Designing a nanobody against a CarD family regulator

The target is a CarD family transcriptional regulator from Myxococcota, possibly a single domain of it: MLRVLGKDMTLMVPMSNADSVGLRNLITNEQVEEVYEVLRKRGEKISTATWNRRHREYMDKIRTGSLAKIATVLRDLYLLRGDKDLSYGERNMLETARALLIQELALVKEKTEDEVEKEIEAMFT

The starting nanobody, numbered sequentially along its chain, is: QVQLQESGGGLVQAGGSLRLSCAASGNTEGIDASGWYRQAPGKEREFVAGISRGGRTDYADSVKGRFTISRDNAKNTVYLQMNSLKPEDTAVYYCAVLLRGVRTRVPGSDYWGQGTQVTVSS

The predicted pose of the binder on its target:
């Protein structure tokens, strides 16, 4: 579960166990489609707020445990990366969001993490 | 496998300066960004400053204007120049790196240094 990042280390990671196969499939299938819709969406305004404010907003989304909200964070940072060198904080946030999504999507889709990573990267090249 | 060695910590009076160093060795070719965090007693570890491979810097609001991060690529060393030090800057300072392509899902990454104590007396 947790990453070693101080107070941010209390991030809630969605649990994917103790579940019936039917219940898990029902919840995660809808989430998977929502995540991919978020990742494909273009044209949204990227915030011009300072990194400290954006960091708080991104962390709030990640703390919800919502894969769709985590996907919003990842999309924003991938699109930002396409045009410029990311700062340390931006790179760290991108990697955090990516890891959380890949782990959960790989489990739900019954694919390797490498396969899911390639799918996501293809959306942003 | 990257090894990080911090140095430059110590005791200093308020208003003084220190320069921290973080020497990286091993497989340094994959370092994508380097940074500094700090942890005061009883508090959570917090971000202080970072520098990307391309040289872009970022700072916590509490240190902007007082601290400067820099890098010497020939020495694989990152520096934190700390000026106008305050007692609230007292903490253990940790060097950290972000590696290109490293999966963040592996707990207990060895991409932190051992830390160096900075104590600012009033």
């Amino acid at each position: 579960m947790l990453r070693v990042l101080g107070k941010d280390m209390t991030l809630m990671v969605p649990m994917s166990n103790a579940d019936s196969v039917g219940l898990r499939n029902l919840i995660t299938n809808e989430q998977v489609e929502e995540v991919y819709e978020v990742l494909r969406k273009r044209g949204e305004k990227i915030s011009t707020a300072t990194w400290n404010r954006r960091h708080r907003e991104y962390m709030d989304k990640i703390r919800t445990g919502s894969l769709a909200k985590i996907a919003t964070v990842l999309r924003d940072l991938y699109l930002l990366r396409g045009d410029k060198d990311l700062s340390y904080g931006e790179r760290n946030m991108l990697e955090t969001a990516r890891a959380l999504l890949i782990q959960e999507l790989a489990l739900v889709k019954e694919k390797t993490e490498d396969e899911v990573e390639k799918e996501i990267e293809a959306m942003f090249t | 496998q990257v090894q990080l060695q911090e140095s430059g910590g110590g005791l200093v009076q308020a208003g003084g300066s220190l320069r921290l160093s973080c020497a990286a060795s091993g497989n340094t070719e994959g370092i994508d960004a380097s940074g500094w965090y700090r942890q005061a007693p009883g508090k959570e570890r917090e971000f202080v400053a970072g520098i990307s491979r391309g040289g872009r810097t970022d700072y916590a609001d509490s240190v902007k204007g007082r601290f400067t991060i820099s890098r010497d690529n020939a020495k694989n060393t990152v520096y934190l120049q700390m000026n106008s030090l305050k007692p609230e800057d007292t903490a253990v300072y940790y060097c950290a790196v972000l590696l290109r392509g490293v999966r963040t899902r592996v707990p207990g990454s060895d991409y932190w240094g051992q830390g160096t104590q900075v104590t600012v007396s009033s």

The structures and binding effects described here, however plausible, are computed predictions rather than measurements.

Would you expect Ser52Asp + Asp58His + Leu98Arg to destabilise the complex? Yes, the predicted loss is large, and no reliable binding arrangement emerges. In the starting binder's CDR2, Ser52 hydrogen-bonds to target Asp85, and Asp58 to target Ser87 and the Gly89 backbone. Leu98, in CDR3, rests against target Tyr88, Arg91 and Asn92. Placing Asp near Asp85 and Arg near Arg91 may cause repulsion, though no single replacement can be blamed. The starting design remains the incumbent, the best so far.

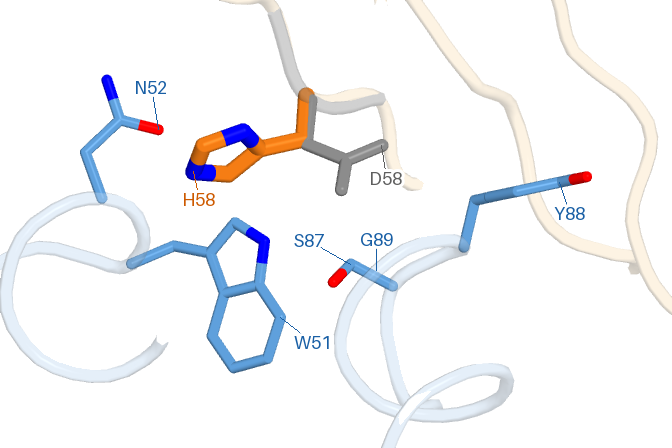
Asp58His laid onto the earlier pose near target Ser87, Tyr88 and Gly89, with the old side chain gray, the new one orange and target residues blue. These views use one predicted model apiece and draw its polar contacts as dashes; the discussion ignores those that don't recur across predictions.

Does the Gly54Asp variant bind less well than the incumbent? Yes, far less well in the prediction, which cannot place it with confidence. The backbone of binder Gly54, in CDR2, hydrogen-bonds to target Asp85. An added carboxylate probably repels that residue or distorts the loop.

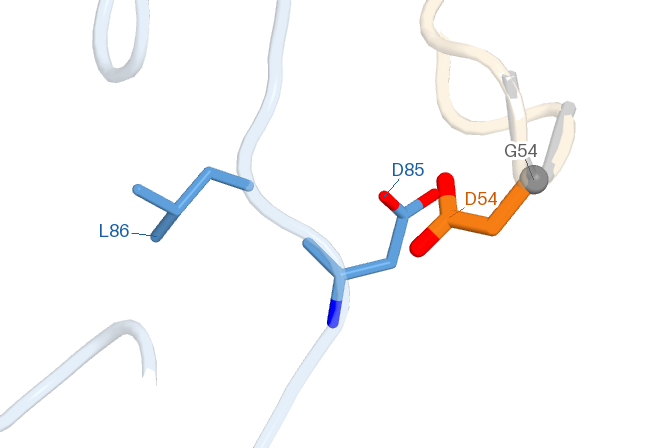
Gly54Asp laid onto the earlier pose beside target Asp85 and Leu86.

Imagine a binder that differs from the incumbent only by Thr104Ser + Pro107Arg + Asp110Lys. How would its affinity compare? Predicted affinity is higher, and this becomes the incumbent. None of the three original CDR3 residues touches the target consistently, nor does Ser104. Arg107, however, forms a salt bridge with target Glu113, and Lys110 hydrogen-bonds to target Asn92. The binder shifts, adding hydrogen bonds from framework Tyr37 to target Tyr88 and from its Gly108 backbone to target Glu95. A more positive loop plausibly suits this acidic stretch, though the credit cannot be divided.

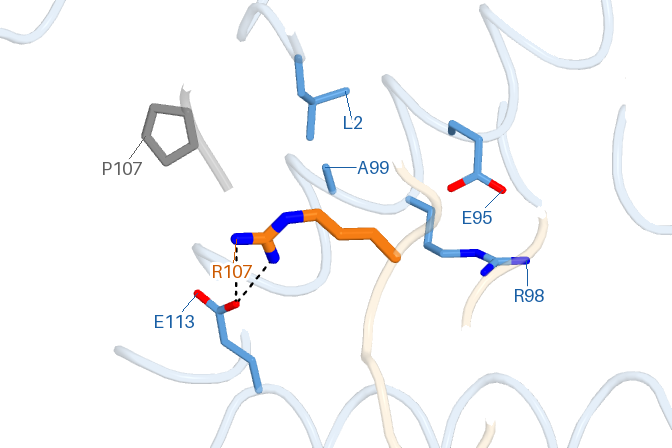
Pro107Arg near target Glu95, Arg98 and Glu113, with the old binder laid onto the new pose.

Would you expect Gly108Leu to destabilise the complex? No, it is predicted to stabilise it, and is carried forward. This CDR3 position keeps its backbone hydrogen bond to target Glu95, while the new side chain lies against target Arg91 and Glu95. Even charged residues have nonpolar stems, which leucine can cover. Binder Arg107 also gains a salt bridge with target Asp114.

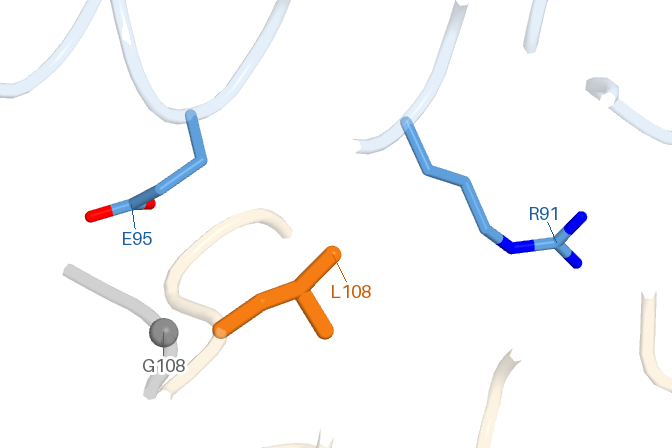
Gly108Leu beside target Arg91 and Glu95.

Does the Gly55Leu + Asp58Asn + Leu98Asp variant bind less well than the incumbent? Yes, it is predicted to be much weaker, with no dependable placement. Binder Gly55, in CDR2, only grazes target Asp85. Asn58 removes the charge from a side chain bonded to the target's Gly89 backbone, while Asp98 puts a charge where leucine covers target Tyr88. Any of the three could be costly.

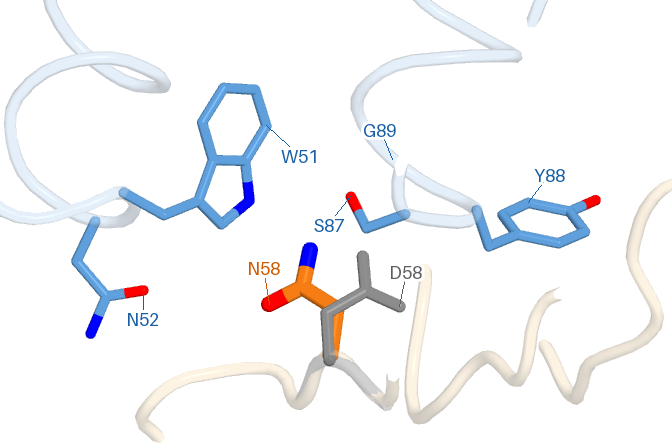
Asp58Asn laid onto the earlier pose near target Ser87, Tyr88 and Gly89.

Suppose the only difference from the incumbent is Leu108Arg. How would affinity compare? It is predicted to be lower. Arginine might seem a natural partner for target Glu95, yet it makes no lasting contact, giving up both the leucine's packing and the backbone hydrogen bond. The binder shifts, its Ser104 loses hydrogen bonds to target Glu117 and Glu121, and its Val106 leaves target Tyr78. Repulsion from target Arg91 may contribute.

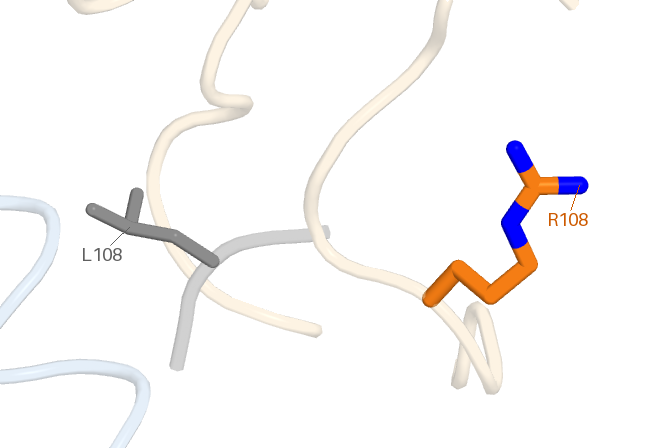
Leu108Arg, with the old binder laid onto the new pose.

Would you expect Gly35Trp + Val106Ile + Lys110Arg to destabilise the complex? Yes, severely, according to a model that finds no convincing fit. In the incumbent, CDR1 Gly35 just brushes target Tyr88, Val106 sits against target Tyr78, Leu94 and Arg98, and Lys110 bonds to target Asn92. Two replacements are conservative, so tryptophan crowding Tyr88 is the likeliest cause, though it is not tested alone.

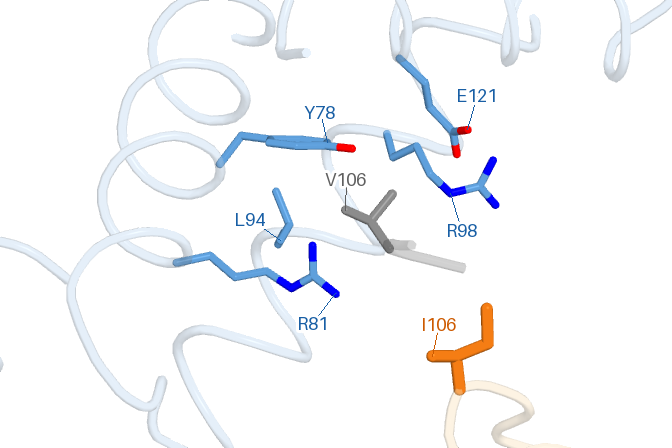
Val106Ile laid onto the earlier pose among target Tyr78, Leu94 and Arg98.

Does the Asp58Pro variant bind less well than the incumbent? Yes, the predicted drop is steep, leaving its position on the target uncertain. Binder Asp58 leans on target Ser87 and hydrogen-bonds to the Gly89 backbone. Proline has no polar side chain to supply that bond and may also disturb the binder's strand.

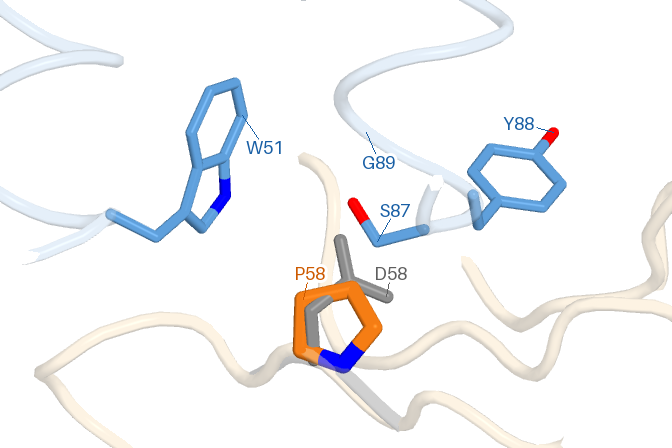
Asp58Pro laid onto the earlier pose near target Ser87, Tyr88 and Gly89.

Imagine changing the incumbent only by Ala33Trp. How would affinity compare? It is predicted to be far lower, without a trustworthy docked structure. The methyl group of binder Ala33, in CDR1, already touches target Tyr88, so a double ring probably has no room.

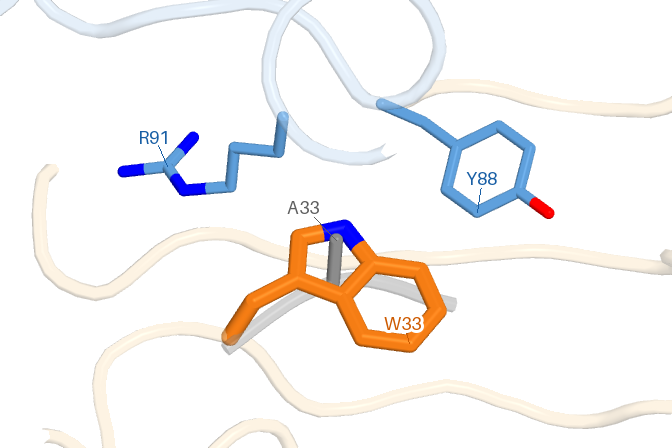
Ala33Trp beside target Tyr88 and Arg91.

Would you expect Ala96Met + Leu98Trp + Arg107Trp to destabilise the complex? Yes, the computed loss is large, and no binding mode is well supported. Binder Ala96 lies at the edge of target Tyr88 and Leu98 lies against it, so enlarging these CDR3 residues may crowd it. Tryptophan at 107 removes a positive charge near target Arg98, but cannot make arginine's salt bridges to target Asp114 and Glu117.

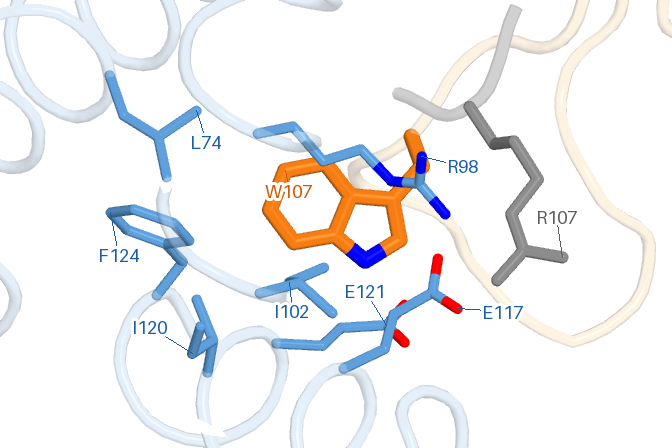
Arg107Trp near target Arg98, Glu117 and Phe124.

Does the Asp58Thr + Leu98Tyr + Lys110Tyr variant bind less well than the incumbent? Yes, much less well by prediction, and it finds no assured seat. It alters the binder's hydrogen-bonding partners for target Gly89 and Asn92, along with the leucine against target Tyr88. Lost bonds and added bulk are both plausible causes.

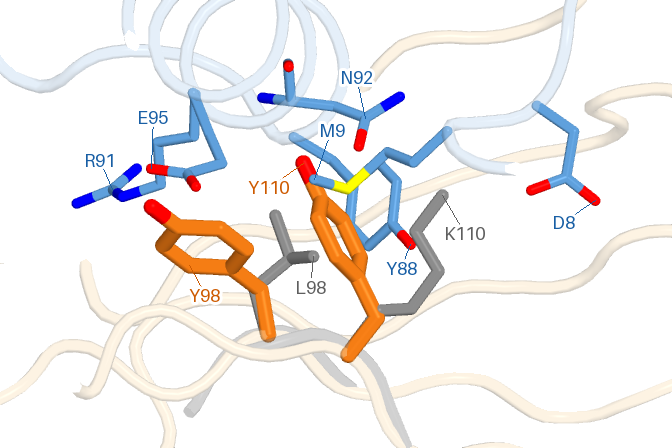
Lys110Tyr + Leu98Tyr laid onto the earlier pose near target Tyr88, Arg91, Asn92 and Glu95.

Picture the incumbent with Ser52Pro + Tyr59Val + Leu108Trp. How would affinity compare? Predicted affinity is far lower. Trp108 keeps the backbone bond to target Glu95 and packs against target Arg91 and Leu94, while binder Val59, like the tyrosine, only skims target Asn52. Pro52 touches target Ser87 but loses serine's hydrogen bond to Asp85, and the binder's Gly54 bond to Asp85 also disappears. Other contacts come and go, but releasing Asp85 may be the main cost.

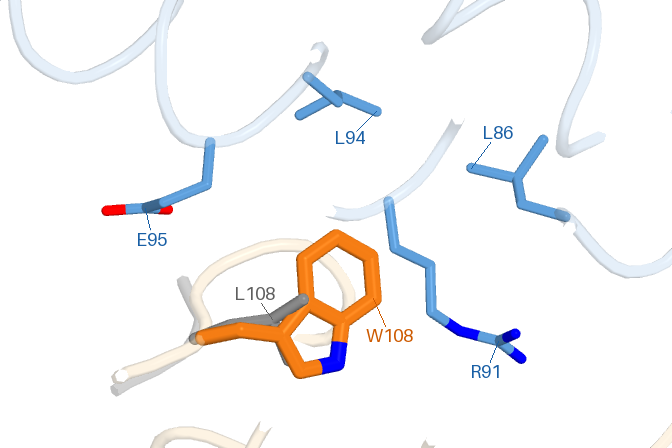
Leu108Trp beside target Arg91, Leu94 and Glu95.

Would you expect Leu98Phe + Arg103Glu + Val106Ile to destabilise the complex? Yes, it is predicted to be less stable. Binder Phe98 keeps leucine's partners, and Ile106 trades target Leu94 for Glu117, Ile120 and Phe124. Glu103, however, loses arginine's salt bridge to target Asp114, and binder Asp58 slips off target Ser87. Reversing a CDR3 charge near an acidic patch may outweigh the extra packing.

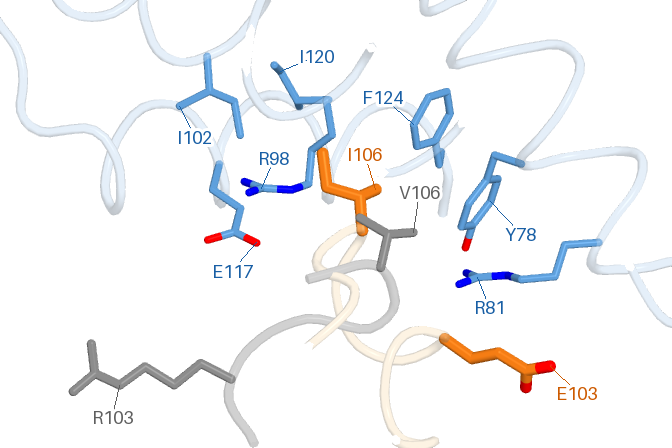
Val106Ile + Arg103Glu near target Tyr78, Arg98, Glu117, Ile120 and Phe124.

Does the Gly50Thr variant bind less well than the incumbent? Yes, far less well in the model, which cannot settle on an orientation. Binder Gly50, in CDR2, makes only glancing contact with target Tyr88. Its lack of a side chain probably leaves space that the ring needs.

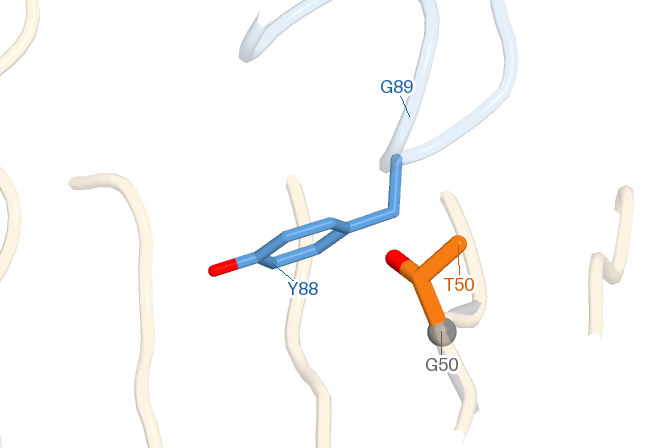
Gly50Thr laid onto the earlier pose beside target Tyr88 and Gly89.

Imagine a version differing from the incumbent only by Gly30Leu + Gly101Ser + Val106Leu. How would affinity compare? It is predicted to be higher, making this the incumbent. Binder positions 30, in CDR1, and 101, in CDR3, have no persistent target contact before or after. Leu106 keeps target Tyr78 and Arg98 and exchanges Leu94 for Glu121, which also gains a hydrogen bond with the binder's Arg105 backbone. Better seating of CDR3 could explain the gain, but so could stiffening from replacing two glycines.

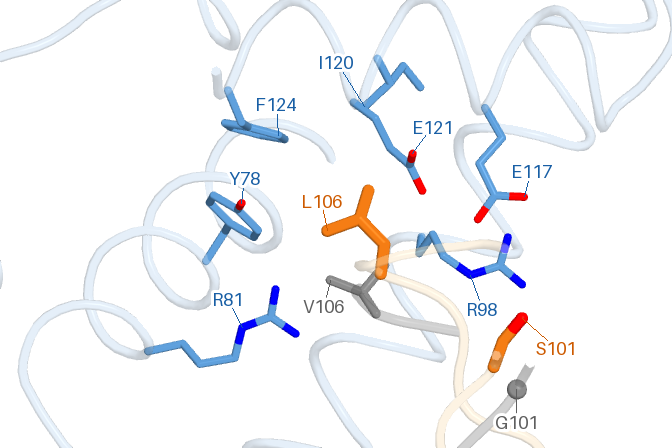
Val106Leu + Gly101Ser near target Tyr78, Arg98 and Glu121.

This variant is the best overall, predicted to bind far better than the start, with moderate confidence in its interface. It carries Gly30Leu + Gly101Ser + Thr104Ser + Val106Leu + Pro107Arg + Gly108Leu + Asp110Lys: QVQLQESGGGLVQAGGSLRLSCAASGNTELIDASGWYRQAPGKEREFVAGISRGGRTDYADSVKGRFTISRDNAKNTVYLQMNSLKPEDTAVYYCAVLLRSVRSRLRLSKYWGQGTQVTVSS

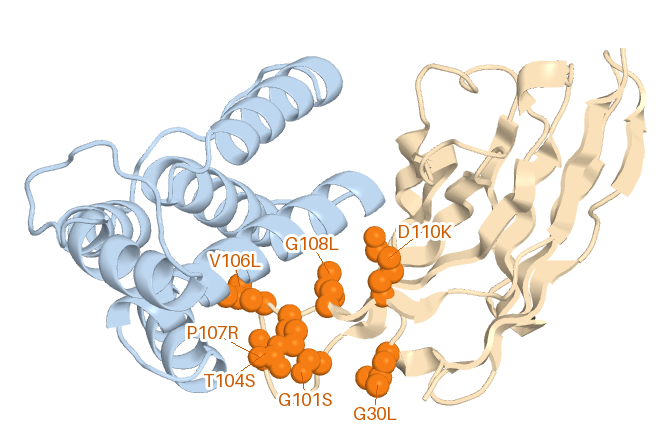
The final complex, with the target pale blue, the binder pale orange and side chains that differ from the start as orange spheres.

The predictions favor a snug pocket for target Tyr88, lined by binder Tyr37, Phe47 and Leu98, with Ala33 and Gly50, and probably Gly35 and Ala96, kept small. They favor preserving the binder's polar anchors: Ser52 and Gly54 at target Asp85, Asp58 at Gly89, Arg56 at Glu90 and Asp32 at Arg91.

In the binder's CDR3, the clearest preference is for leucine at 108, covering target Arg91 and Glu95. With less certainty, the predictions favor an aliphatic residue at 106 against target Tyr78 and Arg98, Arg107 and Ser104 facing the acidic patch of target Asp114, Glu117 and Glu121, and Lys110 reaching target Asn92. They weigh against added bulk around target Tyr88, negative charge beside target Asp85 or the acidic patch, proline at the CDR2 anchors, and arginine at binder position 108.